The target is a putative lipoprotein with a Yx(FWY)xxD motif from Pusillimonas noertemannii, and the stretch modelled here, which may be one domain of it, reads: MTTGKTLFLLLACVGLSGTALAEAPKTQNGHFIDSKGAALYTYDKDTGGKSACTEKCAKNWPPALAEADDTASGDWIFAESHDGKKQWAYKGKPLYLFVKDAKPGDTTGDGAGGVWHLAKP

The binder is a minibinder of 68 residues, and its starting sequence reads: MSEEERREFLIEMARDHLEMFREGKGPELPPSERPVRFRRDFFEYVRKHYGRAFTDREIYRAIDVVLQ

Modelled complex:
Amino acid sequence: MTTGKTLFLLLACVGLSGTALAEAPKTQNGHFIDSKGAALYTYDKDTGGKSACTEKCAKNWPPALAEADDTASGDWIFAESHDGKKQWAYKGKPLYLFVKDAKPGDTTGDGAGGVWHLAKP
Amino acid sequence: MSEEERREFLIEMARDHLEMFREGKGPELPPSERPVRFRRDFFEYVRKHYGRAFTDREIYRAIDVVLQ
């Protein structure tokens, strides 16, 4: 006679609403990556720390967004994206993703159009 | 890839690059320099990312298609 109610599985997700702590981009293989491992890029038309990648451009090159509670530190600062969002910038250069990079490790944005470059330390 | 697939791949890539060039670097150049600069930039891009996977002829034919 096997009777036993297992009373509690302690998978109580005690309610800490975890804020995802998005930190400044990291370096991997000599270039910056976002928190998902995607390569980040700079755009030669950006000047004065401001994004020149407007709505059409941003469909292919989304801004590398920071979280609201991220803070600037050292060379890591923020730019305003074309639509007013908080965008990571390194040494005054706004950073972007490339939508045609299909997986972590892809760097197919480098040299695109002659004006897009991998972001490097 | 088949020869047809290679041609289609390069042409689509060249079209994407030409759009980016026209949005960025192209307008900064005299019109007469734009085709020469685009050809150089796209050729270098293909060599950087694909090495010798495509012949010079294949690359230049794709460029010629998109610049028509």

Everything said below about structure or binding comes from computation; no experiment has yet checked any of it.

The first round took Y45R, on the binder's second helix. Tyr45 used its side chain to hydrogen-bond to the backbone of the target's Thr108, and its ring lay against the target's Thr108, Gly111 and Ala112. All told, the Y45R variant was predicted to bind the target much more weakly, so the starting sequence remained the working design. The model could not place Arg45 with any confidence. A likely reason is that a long, charged chain is a poor replacement for an aromatic ring that rested on small target residues.

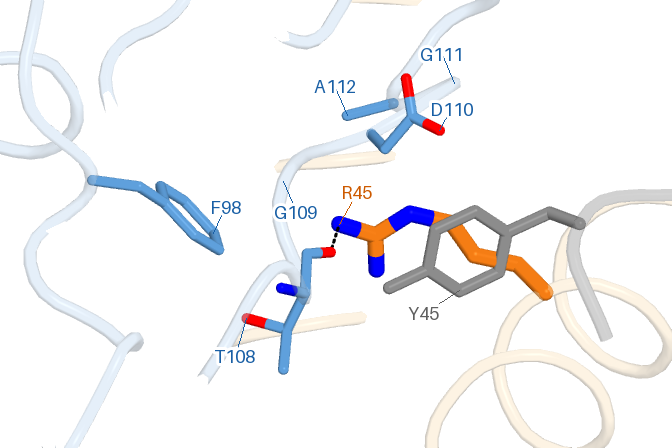
Close-up of Y45R, with the old side chain in gray, the new one in orange and the target's residues, among them Thr108, Gly111 and Ala112, in blue. Here and below, any dashes link polar atoms that lie close in one sampled model; the text goes by what most predictions agree on, which may be fewer bonds.

The second round paired K25A, on the first helix, with E44R, on the second. Lys25 lay along the target's Gly114 and Val115, while Glu44 had no lasting contact with the target. With K25A and E44R, the association of this binder with the target was predicted to hold at about the same level, and the working design stayed as it was. Ala25 kept only a slight touch on the target's Gly113 and Val115, Arg44 still reached nothing, and the binder's Met20 lost its packing on Gly113. Perhaps the contacts of Lys25 were worth little, but with two mutations made together, one could have offset the other.

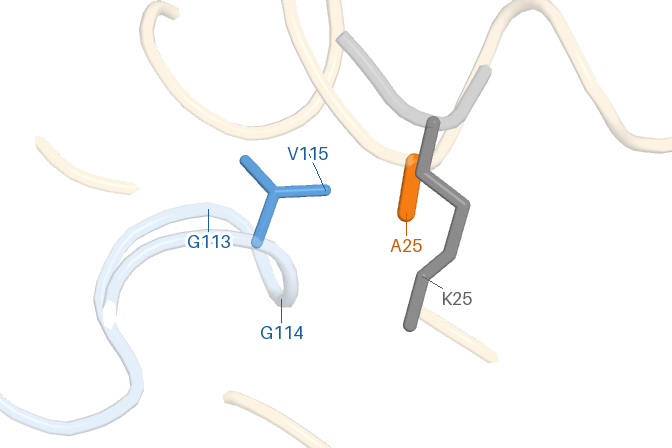
Close-up of K25A beside the target's Gly113, Gly114 and Val115.

The third round combined H17N, on the first helix, with R52E, in a loop. His17 packed on the target's Ala112 and hydrogen-bonded through its side chain to the backbone of Gly113; Arg52 had no steady contact. The H17N and R52E variant showed much improved predicted binding to the target, and it became the working design. Asn17 kept the hydrogen bond to Gly113 but gave up the packing on Ala112, and Glu52 still touched nothing. Elsewhere, the binder's Phe21 now packed on Gly113, Asp41 on Gly114 and Lys48 on Asp110, while Met20 let go of Gly113. A smaller polar side chain at 17 may have let the helix settle closer, though the pair was never separated, so neither mutation can claim the gain.

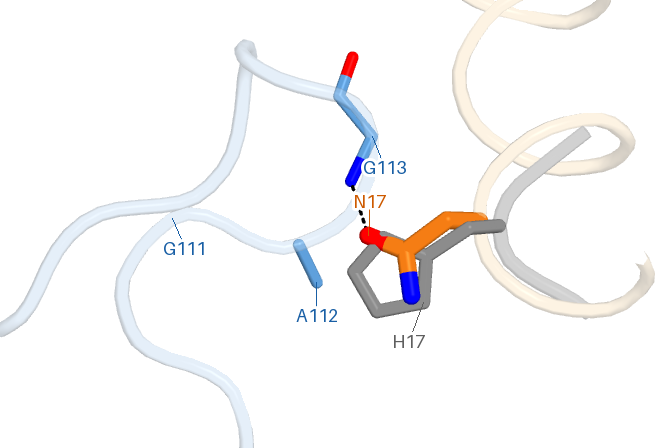
Close-up of H17N beside the target's Gly111, Ala112 and Gly113.

The fourth round returned to position 45 with Y45F, a mutation that removes a single hydroxyl group. In the new working design, Tyr45 hydrogen-bonded to the backbone of the target's Thr108 and packed on Asp110, Gly111 and Ala112. Owing to Y45F, the complex was predicted to weaken, and the mutation was not kept. Phe45 packed on the same three residues, but the hydrogen bond to Thr108 was gone. Since the ring's contacts survived, the lost hydroxyl is the likeliest cause.

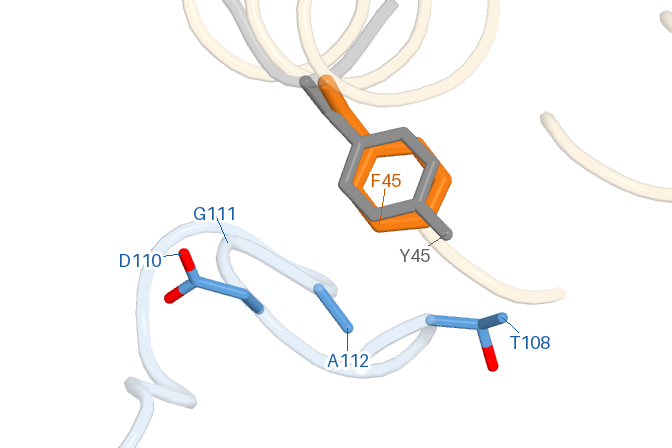
Close-up of Y45F beside the target's Thr108, Asp110, Gly111 and Ala112.

The fifth round tried E28D, near the end of the first helix. This mutation keeps the negative charge but shortens the side chain. Glu28 made only a marginal contact with the target's Lys45. All told, the E28D variant was predicted to bind the target about as well as before, and the working design did not change. Asp28 touched Lys45 just as lightly. Nearby, the backbone hydrogen bond to Lys45 passed from the binder's Glu23 to its Gly24. With the charge kept and so little contact at stake, a small effect is unsurprising.

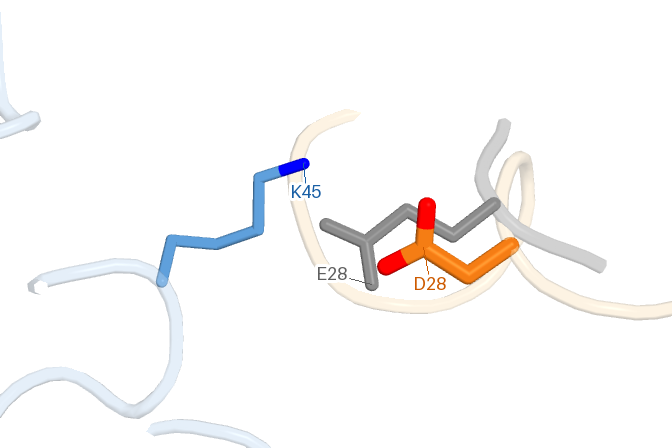
Close-up of E28D beside the target's Lys45.

The sixth round changed two residues of the first helix, M20R and E23V. Met20 packed on the target's Trp61, Phe98 and Ala112, and Glu23 hydrogen-bonded to Lys45 through its own backbone. With M20R and E23V, the association of this binder with the target was predicted to deteriorate badly, and the working design was retained. Neither new residue could be placed confidently. Putting a positive charge where an oily side chain had met two aromatic residues probably hurt, but this round alone cannot say how much of the loss belongs to E23V.

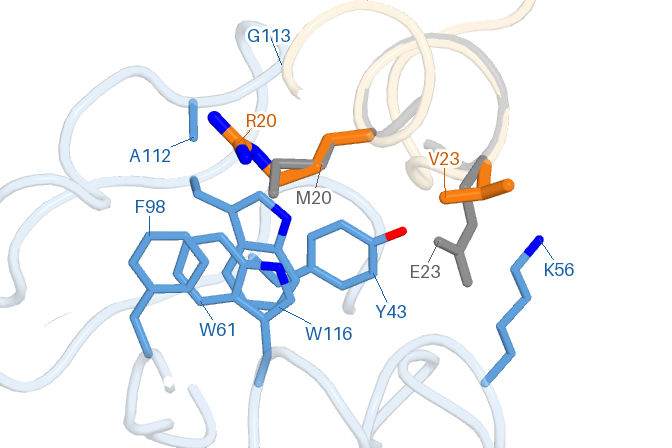
Close-up of M20R and E23V, laid onto the earlier design's pose, with the target's Lys56, Trp61, Phe98 and Ala112.

The seventh round tested position 23 by itself, with E23L. Glu23 was still bonded to the target's Lys45 through its backbone. The E23L variant showed reduced predicted binding to the target, and Glu23 stayed. Leu23 made the same backbone hydrogen bond, so that contact cannot account for the drop. What did change is the side chain, from acidic to oily, and this part of the target carries lysines; losing a negative charge there may be the cost.

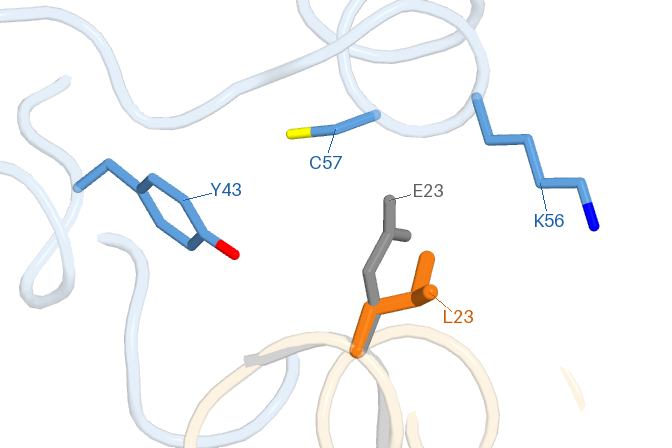
Close-up of E23L beside the target's Tyr43, Lys56 and Cys57.

The eighth round placed a side chain where there had been none, with G24H on the first helix. Gly24 only grazed the target's Tyr43 and Lys45. Owing to G24H, the complex was predicted to weaken severely, and the glycine was kept. The model gave no reliable position for His24. Glycine is the smallest residue, so an imidazole ring at this point may simply have been too large for the space available.

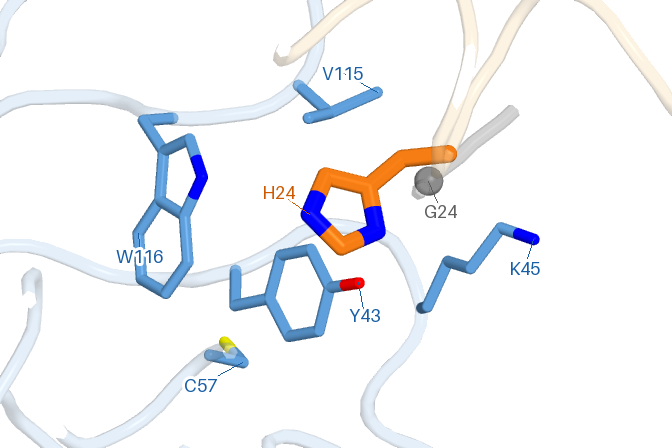
Close-up of G24H beside the target's Tyr43, Lys45, Cys57, Val115 and Trp116.

The ninth round joined N17S to E19K, both on the first helix. Asn17 hydrogen-bonded through its side chain to the backbone of the target's Gly113, and Glu19 sat at the edge of contact with Lys56. All told, the N17S and E19K variant was predicted to bind the target far more weakly, and the working design stood. Ser17 merely brushed Gly113, without the hydrogen bond, and Lys19 brought a positive charge close to the target's own Lys56. Met20 regained its packing on Gly113 while Phe21 lost its own. Repulsion between like charges and the missing hydrogen bond could both have contributed; the round does not divide the blame.

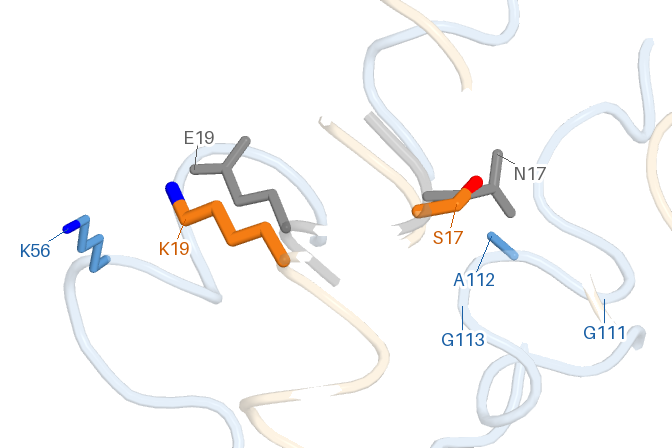
Close-up of N17S and E19K beside the target's Lys56, Gly111, Ala112 and Gly113.

The tenth round made D16E, on the first helix, which lengthens an acidic side chain without altering its charge. Asp16 formed a salt bridge, a pairing of opposite charges, with the target's Lys100. With D16E, the association of this binder with the target was predicted to improve, and Glu16 entered the working design. The salt bridge to Lys100 was still there. The listed contact is therefore the same before and after; the longer side chain may reach the lysine more comfortably, but that is only an inference.

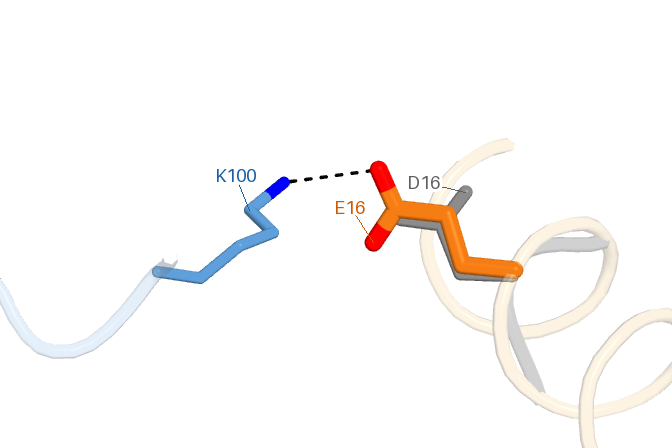
Close-up of D16E beside the target's Lys100.

The eleventh round took H49T, on the second helix. His49 packed on the target's Thr108 and hydrogen-bonded through its side chain to the backbone of Asp110. The H49T variant showed much reduced predicted binding to the target, so His49 remained. Thr49 still packed on Thr108 but no longer bonded to Asp110. On the other helix, Met20 lost its contact with the target's Phe98, and Phe21 lost Gly113. The shorter threonine probably could not replace what the histidine had supplied.

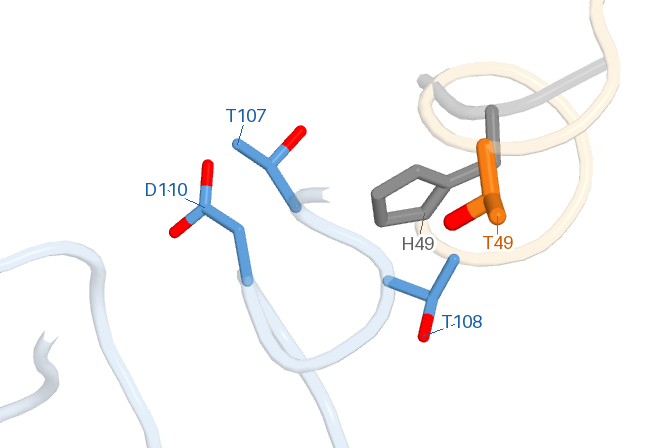
Close-up of H49T beside the target's Thr107, Thr108 and Asp110.

The twelfth round brought an acid to position 45, with Y45E. Tyr45 still held its hydrogen bond to the backbone of the target's Thr108 and its packing on Asp110, Gly111 and Ala112. Owing to Y45E, the complex was predicted to weaken greatly, and the tyrosine was kept. Glu45 had no dependable position in the model. It lacks an aromatic ring, and its negative charge would sit in the neighbourhood of the target's Asp110, which is likely to be unfavorable.

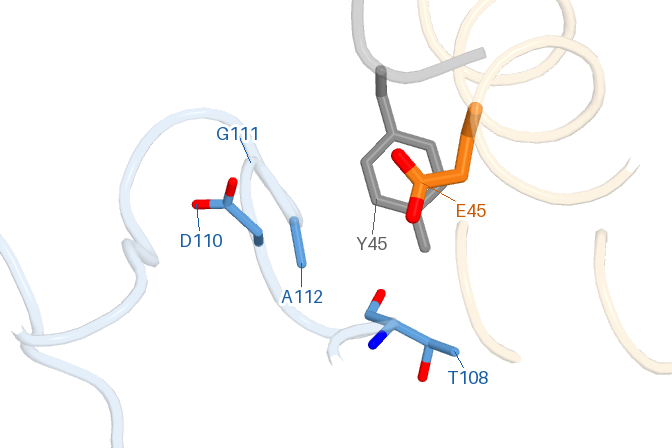
Close-up of Y45E beside the target's Thr108, Asp110, Gly111 and Ala112.

The thirteenth round paired G24F, on the first helix, with D41E, on the second. Gly24 lightly touched the target's Tyr43, Lys45 and Val115, while Asp41 packed on Gly114. All told, the G24F and D41E variant was predicted to bind the target much more weakly, and neither mutation was adopted. Phe24 did pack on the target's Asp44, Lys45 and Val115, but Glu41 was left with only a faint touch on Gly114. Glu23 lost both its backbone hydrogen bond to Lys45 and a salt bridge to Lys56, and Tyr45 lost its packing on Asp110. The bulk of Phe24 may have pushed its neighbours out of place, though D41E could share the responsibility.

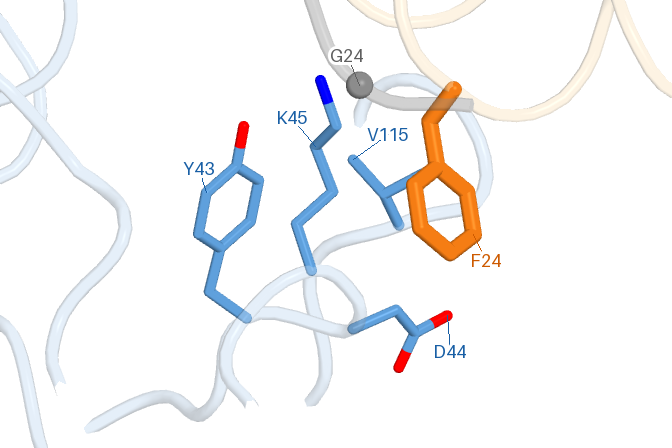
Close-up of G24F beside the target's Tyr43, Asp44, Lys45 and Val115.

The fourteenth round added one hydroxyl group on the first helix, with F21Y. Phe21 packed on the target's Gly113. With F21Y, the association of this binder with the target was predicted to deteriorate sharply, and Phe21 was retained. Tyr21 still packed on Gly113, while Glu23 lost its salt bridge to Lys56. The contacts alone hardly explain so large a drop; perhaps the added polar group was poorly accommodated.

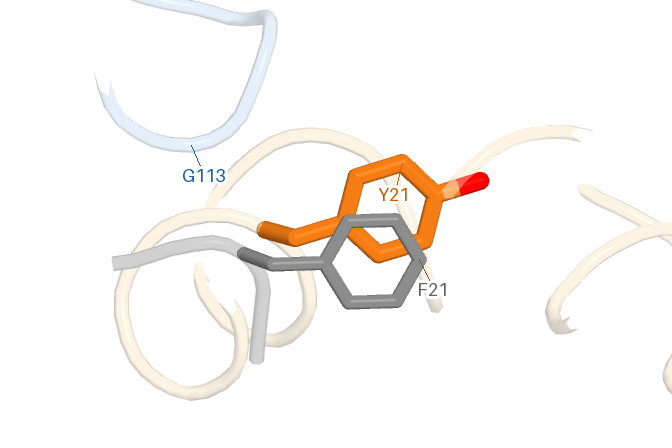
Close-up of F21Y beside the target's Gly113.

The fifteenth round combined N17D, on the first helix, with Y45Q, on the second. Asn17 bonded to the backbone of the target's Gly113, and Tyr45 bonded to that of Thr108 while packing on Asp110, Gly111 and Ala112. The N17D and Y45Q variant showed much reduced predicted binding to the target, and the working design was unchanged. Neither Asp17 nor Gln45 was placed with confidence. Glutamine is polar but has no ring, which fits the other results at position 45; the share due to N17D remains unknown.

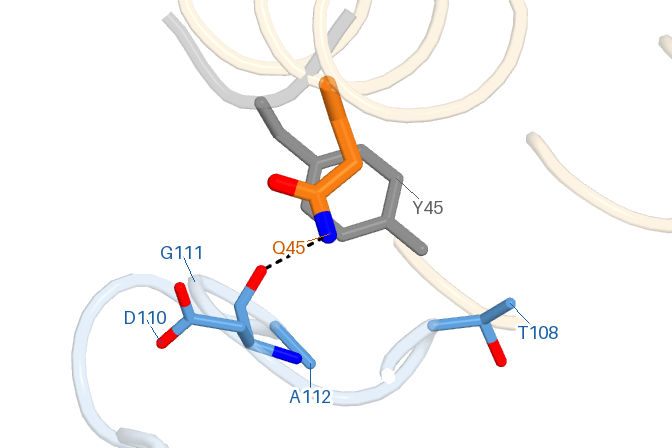
Close-up of Y45Q beside the target's Thr108, Asp110, Gly111 and Ala112.

The sixteenth round revisited position 49 with H49Y. His49 packed on the target's Thr108 and bonded to the backbone of Asp110. Owing to H49Y, the complex was predicted to weaken markedly, and the histidine stayed. Yet Tyr49 made more local contacts: hydrogen bonds to the backbone of Thr107 and Asp110, and packing on Thr107 and Thr108. Meanwhile Glu23 lost its salt bridge to Lys56, and Tyr45 its packing on Asp110. The larger ring may have gained its own contacts at the expense of others.

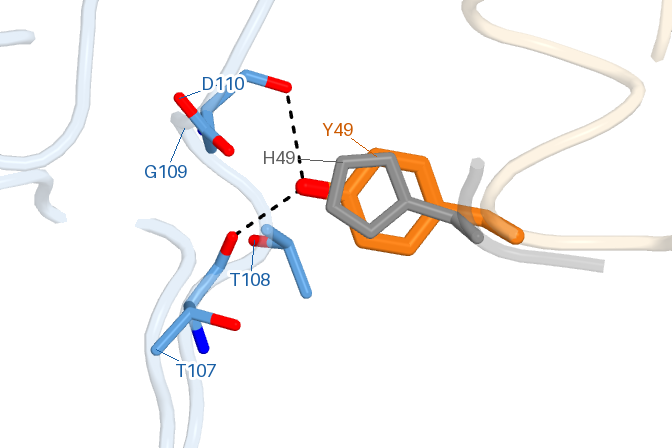
Close-up of H49Y beside the target's Thr107, Thr108, Gly109 and Asp110.

The seventeenth round made P27E, toward the end of the first helix. Pro27 had no steady contact with the target. All told, the P27E variant was predicted to bind the target more strongly, and it became the working design. Glu27 made no steady contact either, and Glu23 lost its salt bridge to Lys56, so the contacts do not explain the gain. Proline is usually a poor fit within a helix, so the benefit may come from a steadier helix.

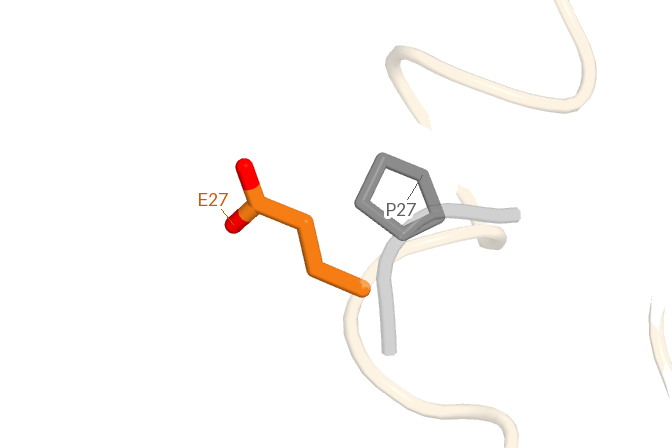
Close-up of P27E, with no target residue near enough to be drawn.

That was the last round, and its product is the best design overall. It carries H17N, R52E, D16E and P27E, and is predicted to bind much more strongly than the starting sequence: MSEEERREFLIEMARENLEMFREGKGEELPPSERPVRFRRDFFEYVRKHYGEAFTDREIYRAIDVVLQ

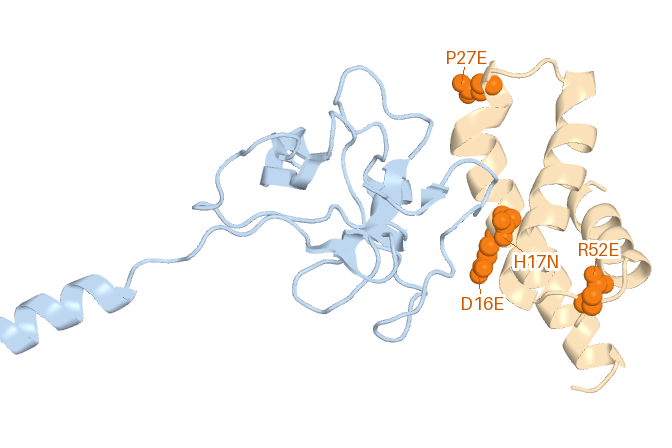
The whole final complex, with the target in pale blue, the binder in pale orange and the side chains that differ from the start as orange spheres.

Taken together, the predictions favor a binder that lays two helices against this target's glycine-rich loop and the lysines around it. On the second helix, position 45 wants a tyrosine: phenylalanine kept the packing but lost ground, and arginine, glutamate and, in a paired round, glutamine did far worse. Position 49 wants histidine, since both a smaller and a larger replacement cost a great deal.

On the first helix, position 16 wants an acid facing the target's Lys100, with glutamate favored over aspartate. Position 23 also seems to want its glutamate, although its salt bridge to Lys56 is not essential, because the final design improved without it. Position 21 wants phenylalanine, and position 24 wants glycine, with histidine alone and phenylalanine in a pair both predicted to be harmful. An oily residue at 20, asparagine at 17 and an acid at 19 look sensible, but those positions were only changed alongside others, so the evidence is weaker.

What to avoid is bulk at position 24, charge in place of the tyrosine at 45 and, probably, positive charge facing the target's lysines. Positions 25 and 28 appear more forgiving, the former with the doubt of a paired test. Finally, P27E is a reminder that a residue touching nothing on the target can still matter to the prediction, and H49Y that more contacts at one position need not mean a better complex.